The target is a pyridoxamine 5'-phosphate oxidase family protein from Chloroflexota.

Target sequence: MLNSTQLSRQNNLVPQPGRPHIPDYGIPASIEGTLPWNHVEERMTKARNYWVGTVGPEGRPHVVPTWGVWVEGTLYFGGGPDTRWSRNLAANPHVAVHLESGDDVVILEGTVGRITDPTQPIVTRIDDAYEAKYQMRHGVPFWVLRPRVAFAWSRFPDNATRWRFEAVE

Starting minibinder sequence: MSELYKLAKRFGRKAIDQMTEEELEEFVDEAEEIIRANGLSPDSDIDEDKLVAKYGANAVDYFLAAKHRLKELRAQ

Modelled complex:
Amino acid sequence: MLNSTQLSRQNNLVPQPGRPHIPDYGIPASIEGTLPWNHVEERMTKARNYWVGTVGPEGRPHVVPTWGVWVEGTLYFGGGPDTRWSRNLAANPHVAVHLESGDDVVILEGTVGRITDPTQPIVTRIDDAYEAKYQMRHGVPFWVLRPRVAFAWSRFPDNATRWRFEAVE
Amino acid sequence: MSELYKLAKRFGRKAIDQMTEEELEEFVDEAEEIIRANGLSPDSDIDEDKLVAKYGANAVDYFLAAKHRLKELRAQ
Repeated sequence: MLNSTQLSRQNNLVPQPGRPHIPDYGIPASIEGTLPWNHVEERMTKARNYWVGTVGPEGRPHVVPTWGVWVEGTLYFGGGPDTRWSRNLAANPHVAVHLESGDDVVILEGTVGRITDPTQPIVTRIDDAYEAKYQMRHGVPFWVLRPRVAFAWSRFPDNATRWRFEAVE
Repeated sequence: MSELYKLAKRFGRKAIDQMTEEELEEFVDEAEEIIRANGLSPDSDIDEDKLVAKYGANAVDYFLAAKHRLKELRAQ
């Protein structure tokens, strides 16, 4: 059986659950009662709108609700280069994405990559998911969310959960 | 469902990168006509916030992505 270090090397997208660091908000110290990662995956799959926060010139925040798809553990969303959020991401790849509810919460923070090559096999799978969800295909380019940290809860503070992602070598 | 979004759905059975130059020209021309008919500029820098407020981010993304793709094809 592979040990935990070997599993991390093989699959860097398998996050370890923990707790958000928010002192005095009643968040349990124990990891007991944290949410499984599948909690996030189900909500990311079902969501129709993704609130995307980007950093503009002079550090100005910009937030827009956009379409996206969760495919093979990863969020992809529209990446046409001329929108404000795409121009922001091209200059500063740091991004925050959250779902609709402030009570049943999913937040992902990290950076973006871009997919521009239509011949990559993932592109067909992304567009199939777009078509199933929105009855439209998009095509390249797409932004790809590479999470650094995720947060979720549906019963704050008891099940407030944080996942930290490790860089791939 | 906005008028721009309805137009996008007519073309959206194909990914933007699978559309021909002629299909992109047809879509972009019709989209720009809709935008101008509503008193807005189709140029992204000046009126993008107004376009998003009127039509939604998704329709605007699709329109601007198609327009960019058309520019790429014309540059070949």

All structures and binding effects here are predictions from modelled interfaces, not measurements.

The first mutant combines A15S, D49W and A57E, and is predicted to diminish binding. The binder's Asp49 forms a salt bridge with target Arg84, whereas Trp49 finds no lasting partner. Glu57 reaches beyond target Trp85 to Val64 and Pro65, but brings a charge to a nonpolar patch. Either change could be costly. The starting design remains the parent, the best so far and the basis for further swaps.

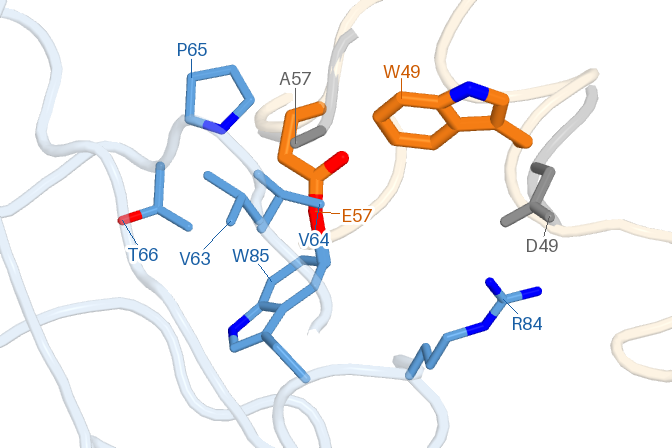
A57E and D49W near target Val64, Pro65, Arg84 and Trp85, with old side chains gray, new ones orange and target residues blue. Each close-up shows one of several predicted models, with close polar atoms joined by dashes; the description keeps to bonds found in a majority of the models.

Together, A8K and R13L are predicted to be neutral, leaving the parent unchanged. The longer Lys8 rests against target Met136, while Leu13 gives up arginine's salt bridge to target Glu131. The binder's Asp61 also slips off target Trp85. Either these contacts matter little, or the gains and losses cancel.

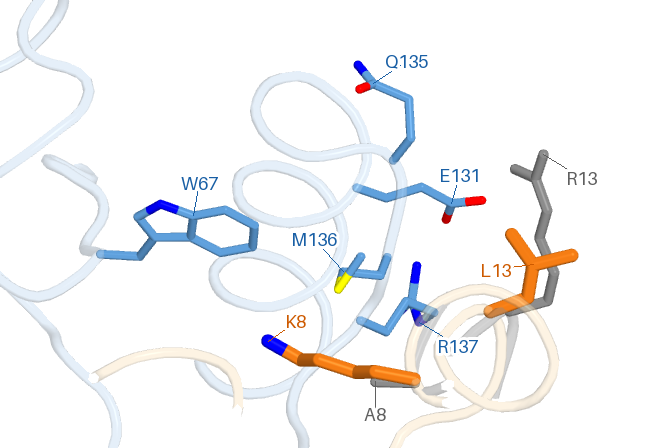
R13L and A8K beside target Glu131, Gln135, Met136 and Arg137.

Pairing A15P with D49S leaves predicted binding about the same, and the mutant is set aside. Proline's ring meets target Arg137, which alanine only grazes, while Ser49 loses the salt bridge to target Arg84. That bridge seems dispensable here, although the proline may be compensating.

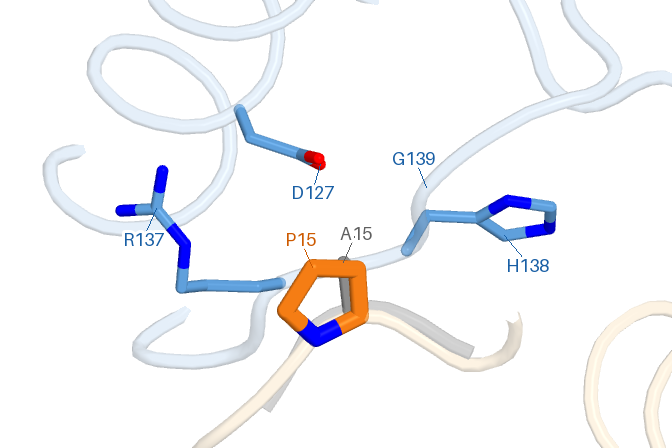
A15P beside target Asp127, Arg137, His138 and Gly139.

E48A with D49R is predicted to be strongly deleterious. In the parent, Glu48 lies against target Thr83 and Arg84, hydrogen-bonds to the Arg84 backbone and pairs with Arg87, while Asp49 pairs with Arg84. The mutant cannot be placed reliably on the target. Removing both acids and presenting a positive charge to these arginines plausibly turns attraction into repulsion.

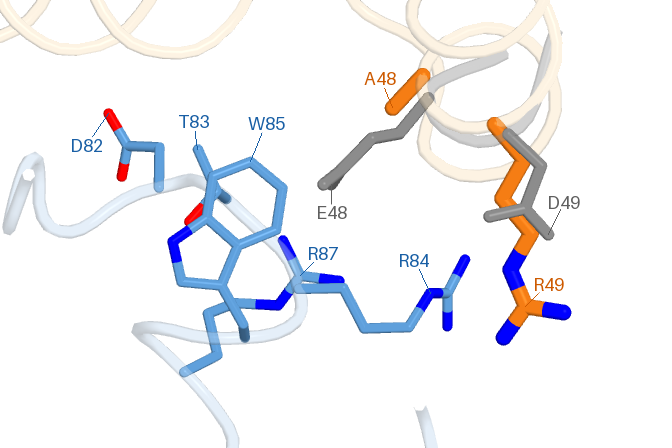
E48A and D49R laid onto the parent's pose, near target Thr83, Arg84 and Arg87.

A57Q and D61P are predicted to diminish binding sharply. The parent's Ala57 and Asp61 both touch target Trp85, and Asp61 hydrogen-bonds to target His138 and the Gly80 backbone. No dependable bound structure emerges for the mutant. Proline cannot make those bonds and may distort the binder's fourth helix from within, making it the likelier culprit, though Gln57 may contribute.

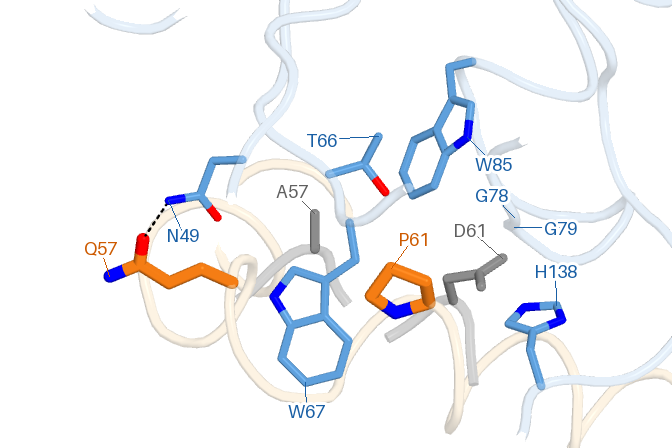
D61P and A57Q with target Thr66, Trp67, Gly79, Trp85 and His138.

The mutant carrying D17S and A57G is predicted to be deleterious. Ser17 removes a negative charge near target Asp127 but largely lets go of Pro118 and Val140. Gly57 trades contact with target Trp85 for a backbone hydrogen bond to Pro65, and the binder's Asn58 loses its contact with target Thr66 and its bond to Trp67. Reduced packing and glycine's flexibility may outweigh the gains.

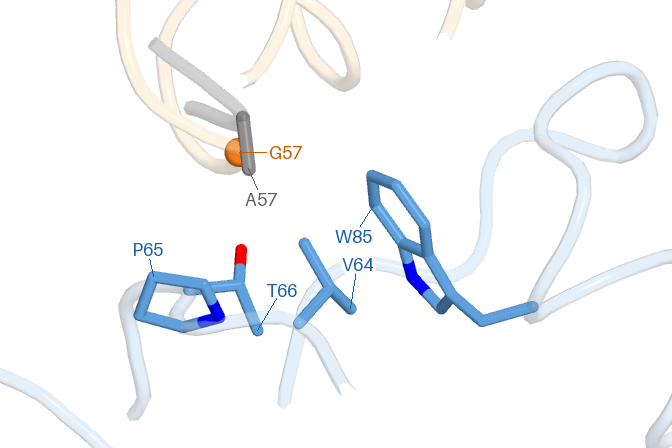
A57G among target Val64, Pro65, Thr66 and Trp85.

Combining V52I and Y62K is predicted to diminish binding. Ile52 reaches target Val64 more fully than valine does. Lys62 hydrogen-bonds to the backbone of target Arg137 but abandons tyrosine's contact with Met136, and the binder's Asn58 leaves target Thr66. Aromatic rings pair well with methionine, and a hydrogen bond from a flexible lysine may be a poor substitute.

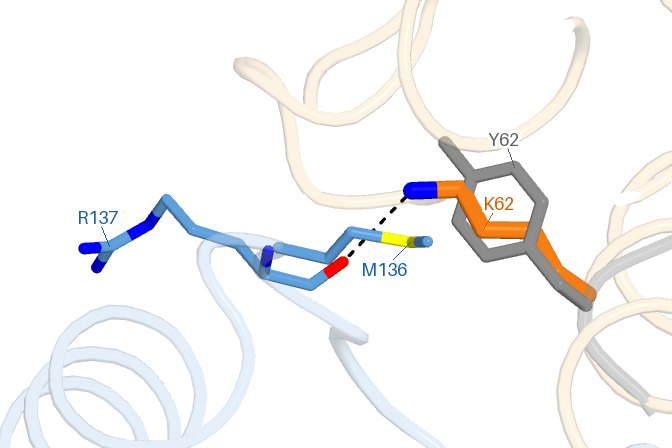
Y62K beside target Met136 and Arg137.

A15P returns alongside A65R, and the pair is predicted to boost binding. Pro15 again meets target Arg137. Where Ala65 scarcely reaches target Gly80, Arg65 lies against Gly80 and His138 and hydrogen-bonds to that histidine's backbone and side chain. The binder's Ile16 and Asp61 give up their own bonds to His138, while Asp61 gains contact with target Gly79. Arginine's reach and hydrogen-bond donors offer a likely explanation, though neither swap is tested alone. This mutant becomes the parent.

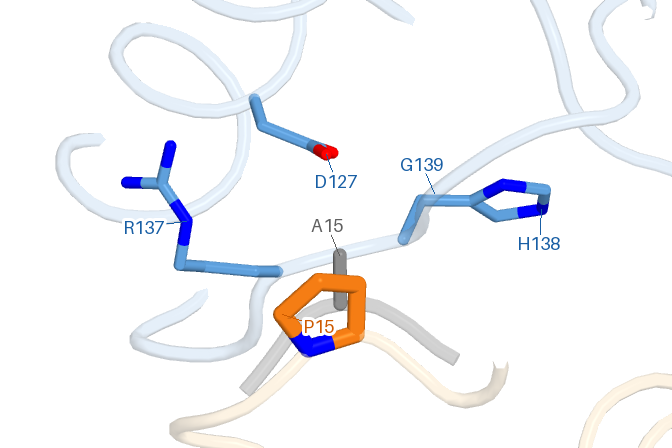
A15P with target Asp127 and the Arg137 to Gly139 stretch.

On this parent, A57L and H68K are predicted to be deleterious. Leu57 adds target Val64 and Thr66 to the Trp85 contact, and Lys68 replaces histidine's hydrogen bond to target Asp82 with a salt bridge. Both look attractive locally, but the binder's Glu48 loses its links to target Thr83, Arg87 and the Arg84 backbone. The bulkier leucine may nudge the binder enough to loosen that anchor.

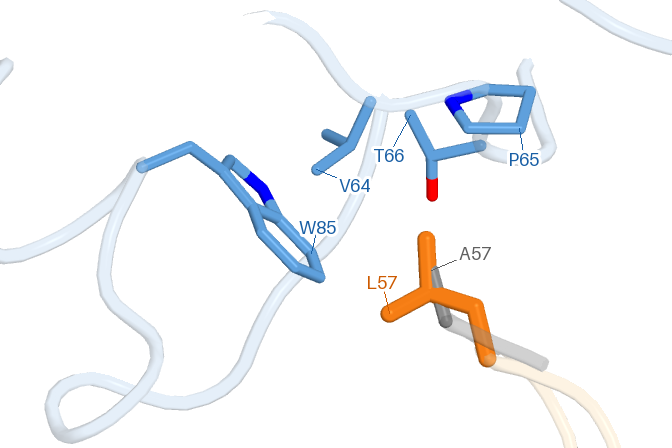
A57L among target Val64, Pro65, Thr66 and Trp85.

The prediction for Y5R with N58P is neutral, so neither is kept. Arg5 retains tyrosine's contact with target Trp67 but not Met136. Pro58 still sits against target Thr66 and Trp67, without asparagine's hydrogen bond to the Trp67 backbone. Fit may matter more at binder position 58 than that particular bond.

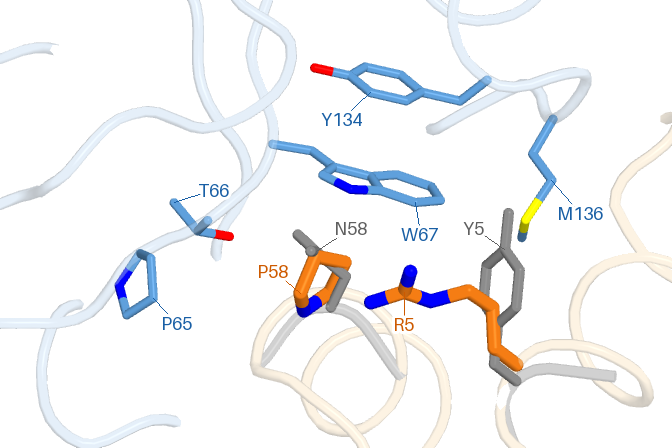
N58P and Y5R near target Thr66, Trp67 and Met136.

A57P and H68R together are predicted to be beneficial. Pro57 covers target Val64 and Pro65 as well as Trp85, and its compact, nonpolar ring is generally tolerated near the start of a helix. Arg68 stays against target Pro81 and turns the hydrogen bond to Asp82 into a salt bridge. The binder's Leu64 loses target Thr83, but Glu48 holds its contacts this time. Either swap could supply the gain, and both pass into the new parent.

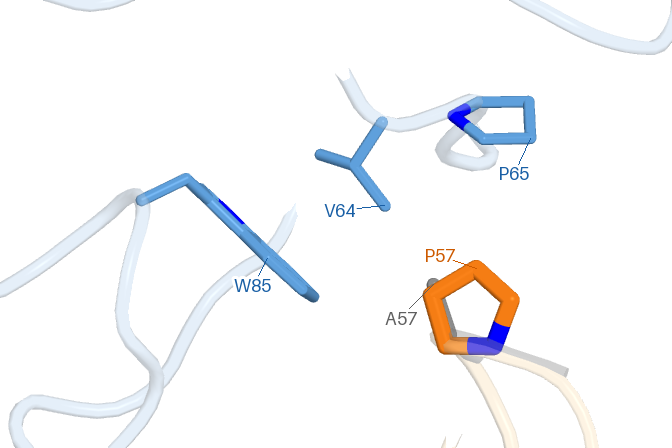
A57P beside target Val64, Pro65 and Trp85.

With K9L, P57S and N58A, predicted binding is greatly diminished. The binder shifts on the target: residue 9 leaves target Met136 for Leu7, Asn11 and Leu13, while residues 57 and 58 leave the target's Val64 to Trp67 stretch for Gly73, Thr74 and Arg146. Binder Gly12 and Pro15 also lose target Arg137. Trimming two neighboring side chains may remove the fit that seats the fourth helix.

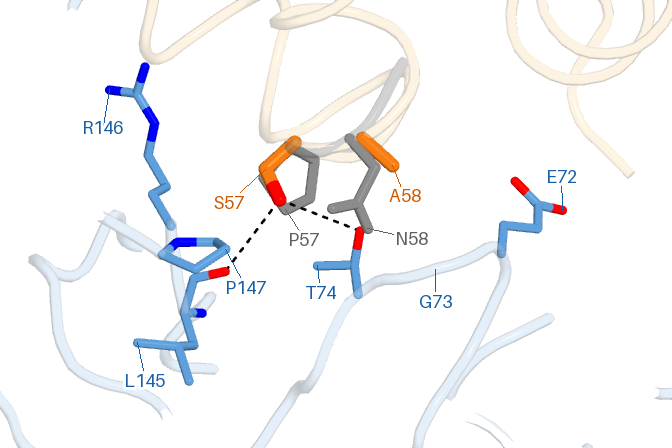
P57S and N58A near target Gly73, Thr74 and Arg146, with the old binder laid onto the new pose.

Next, D49S joins the reversions R65A and R68H, a combination predicted to be deleterious. The salt bridges to target Arg84 and Asp82 disappear, along with Arg65's hydrogen bonds to target His138. The binder's Ile16 recovers its backbone bond to His138, and Asp17 engages target Pro118 and Val140, apparently without making up the difference. Since D49S appears earlier in a neutral mutant, the missing arginines are the likelier cause.

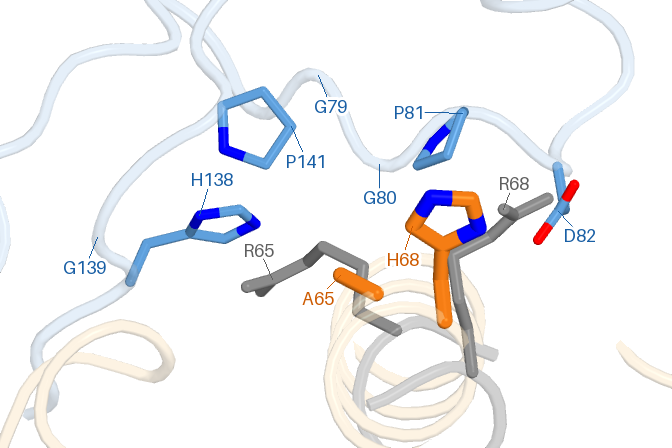
R65A and R68H near target Gly80, Pro81, Asp82 and His138.

N58D plus A59E is predicted to diminish binding severely. The parent's Asn58 sits against target Thr66 and Trp67 and bonds to the latter's backbone, while Ala59 has no consistent partner. The mutant's placement is too uncertain to read contacts from. Because proline at 58 is tolerated without that bond, added negative charge is a more plausible problem than the bond's loss alone.

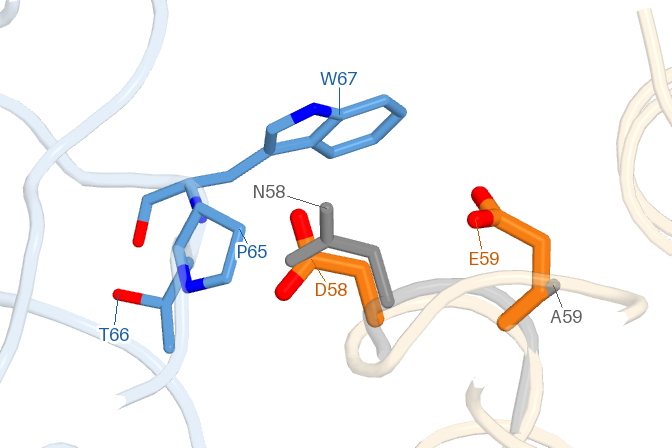
N58D and A59E laid onto the parent's pose, beside target Pro65, Thr66 and Trp67.

For K9L with D61M, the predicted effect is deleterious. Leu9 keeps lysine's contact with target Met136. Met61 spreads across target Gly78, Gly80, Thr83, Trp85 and His138, but lacks aspartate's hydrogen bond to the Gly80 backbone. This suggests that the glycine-rich loop prefers a small hydrogen-bond acceptor to a larger nonpolar filler, although K9L may share the cost.

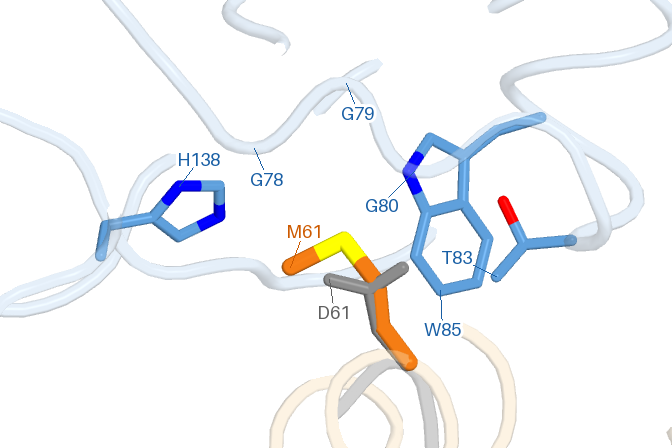
D61M among target Gly78, Gly79, Gly80, Thr83, Trp85 and His138.

Introducing D17V and R68N is predicted to diminish binding. Val17 gains a nonpolar contact with target Val140, where the parent's aspartate only skims the surface. Asn68, shorter than arginine and uncharged, hardly reaches target Pro81 and loses the Asp82 salt bridge, a likely cost. Packing also slips between binder Glu48 and target Arg84, and between binder Pro57 and target Pro65.

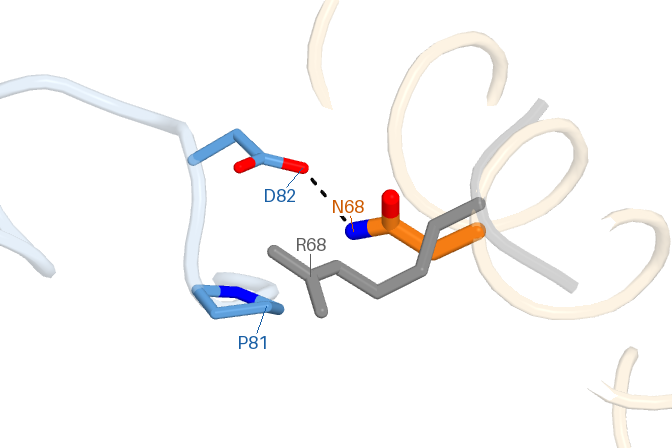
R68N beside target Pro81 and Asp82.

The G12E and K14H mutant is predicted to be highly deleterious. Gly12, at the end of the binder's first helix, makes a backbone-to-backbone hydrogen bond with target Arg137, and Glu12 loses it. His14 forfeits only lysine's glancing contact with the same arginine. Glycine probably permits a close approach or a backbone turn that glutamate cannot, though the swaps are not separated.

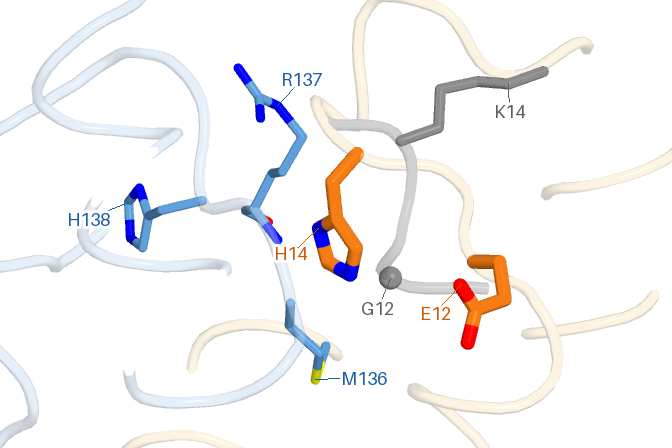
G12E and K14H near target Met136, Arg137 and His138.

D17N, M19L and L64F are jointly predicted to boost binding, and all are kept. Asn17, like aspartate, only brushes target Pro118, binder residue 19 has no persistent target contact in either form, and Phe64 leans on target Asp82 as leucine does. The contacts do not explain this gain.

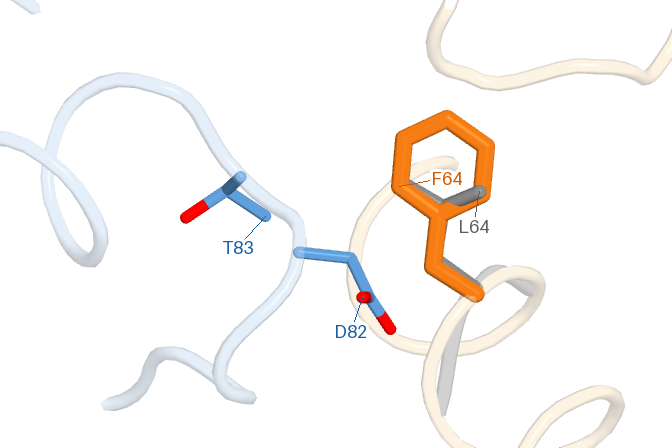
L64F beside target Asp82 and Thr83.

That mutant is the best design overall. It carries A15P, D17N, M19L, A57P, L64F, A65R and H68R, and is predicted to bind far better than the start.

Final sequence: MSELYKLAKRFGRKPINQLTEEELEEFVDEAEEIIRANGLSPDSDIDEDKLVAKYGPNAVDYFFRAKRRLKELRAQ

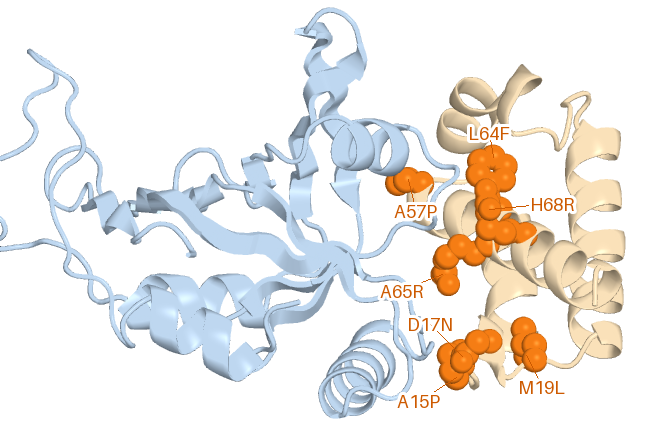
The final complex, with the target pale blue, the binder pale orange and side chains that differ from the start as orange spheres.

The predictions favor a binder whose fourth helix carries much of the interface. Position 57 suits a compact nonpolar residue, proline in the best design, against target Val64, Pro65 and Trp85. Position 58 accepts asparagine or proline against target Thr66 and Trp67. Aspartate at 61 bonds to the target's Gly80 backbone, and arginines at 65 and 68 reach target His138 and Asp82, respectively. Tyrosine at 62 covers target Met136, and phenylalanine fits at 64.

Outside that helix, the predictions favor keeping binder Gly12 for its backbone bond to target Arg137, with Pro15 alongside, and an acid at 48 facing target Arg84 and Arg87. The salt bridges from binder positions 13 and 49 appear more negotiable.

Because the swaps come in groups, the things to avoid are inferences: positive charge facing the target's Arg84 and Arg87, acids at binder positions 12 and 57 to 59, proline or methionine at 61, and short side chains at 65 and 68. Extra local contact is also unlikely to improve predicted binding when it dislodges an anchor elsewhere.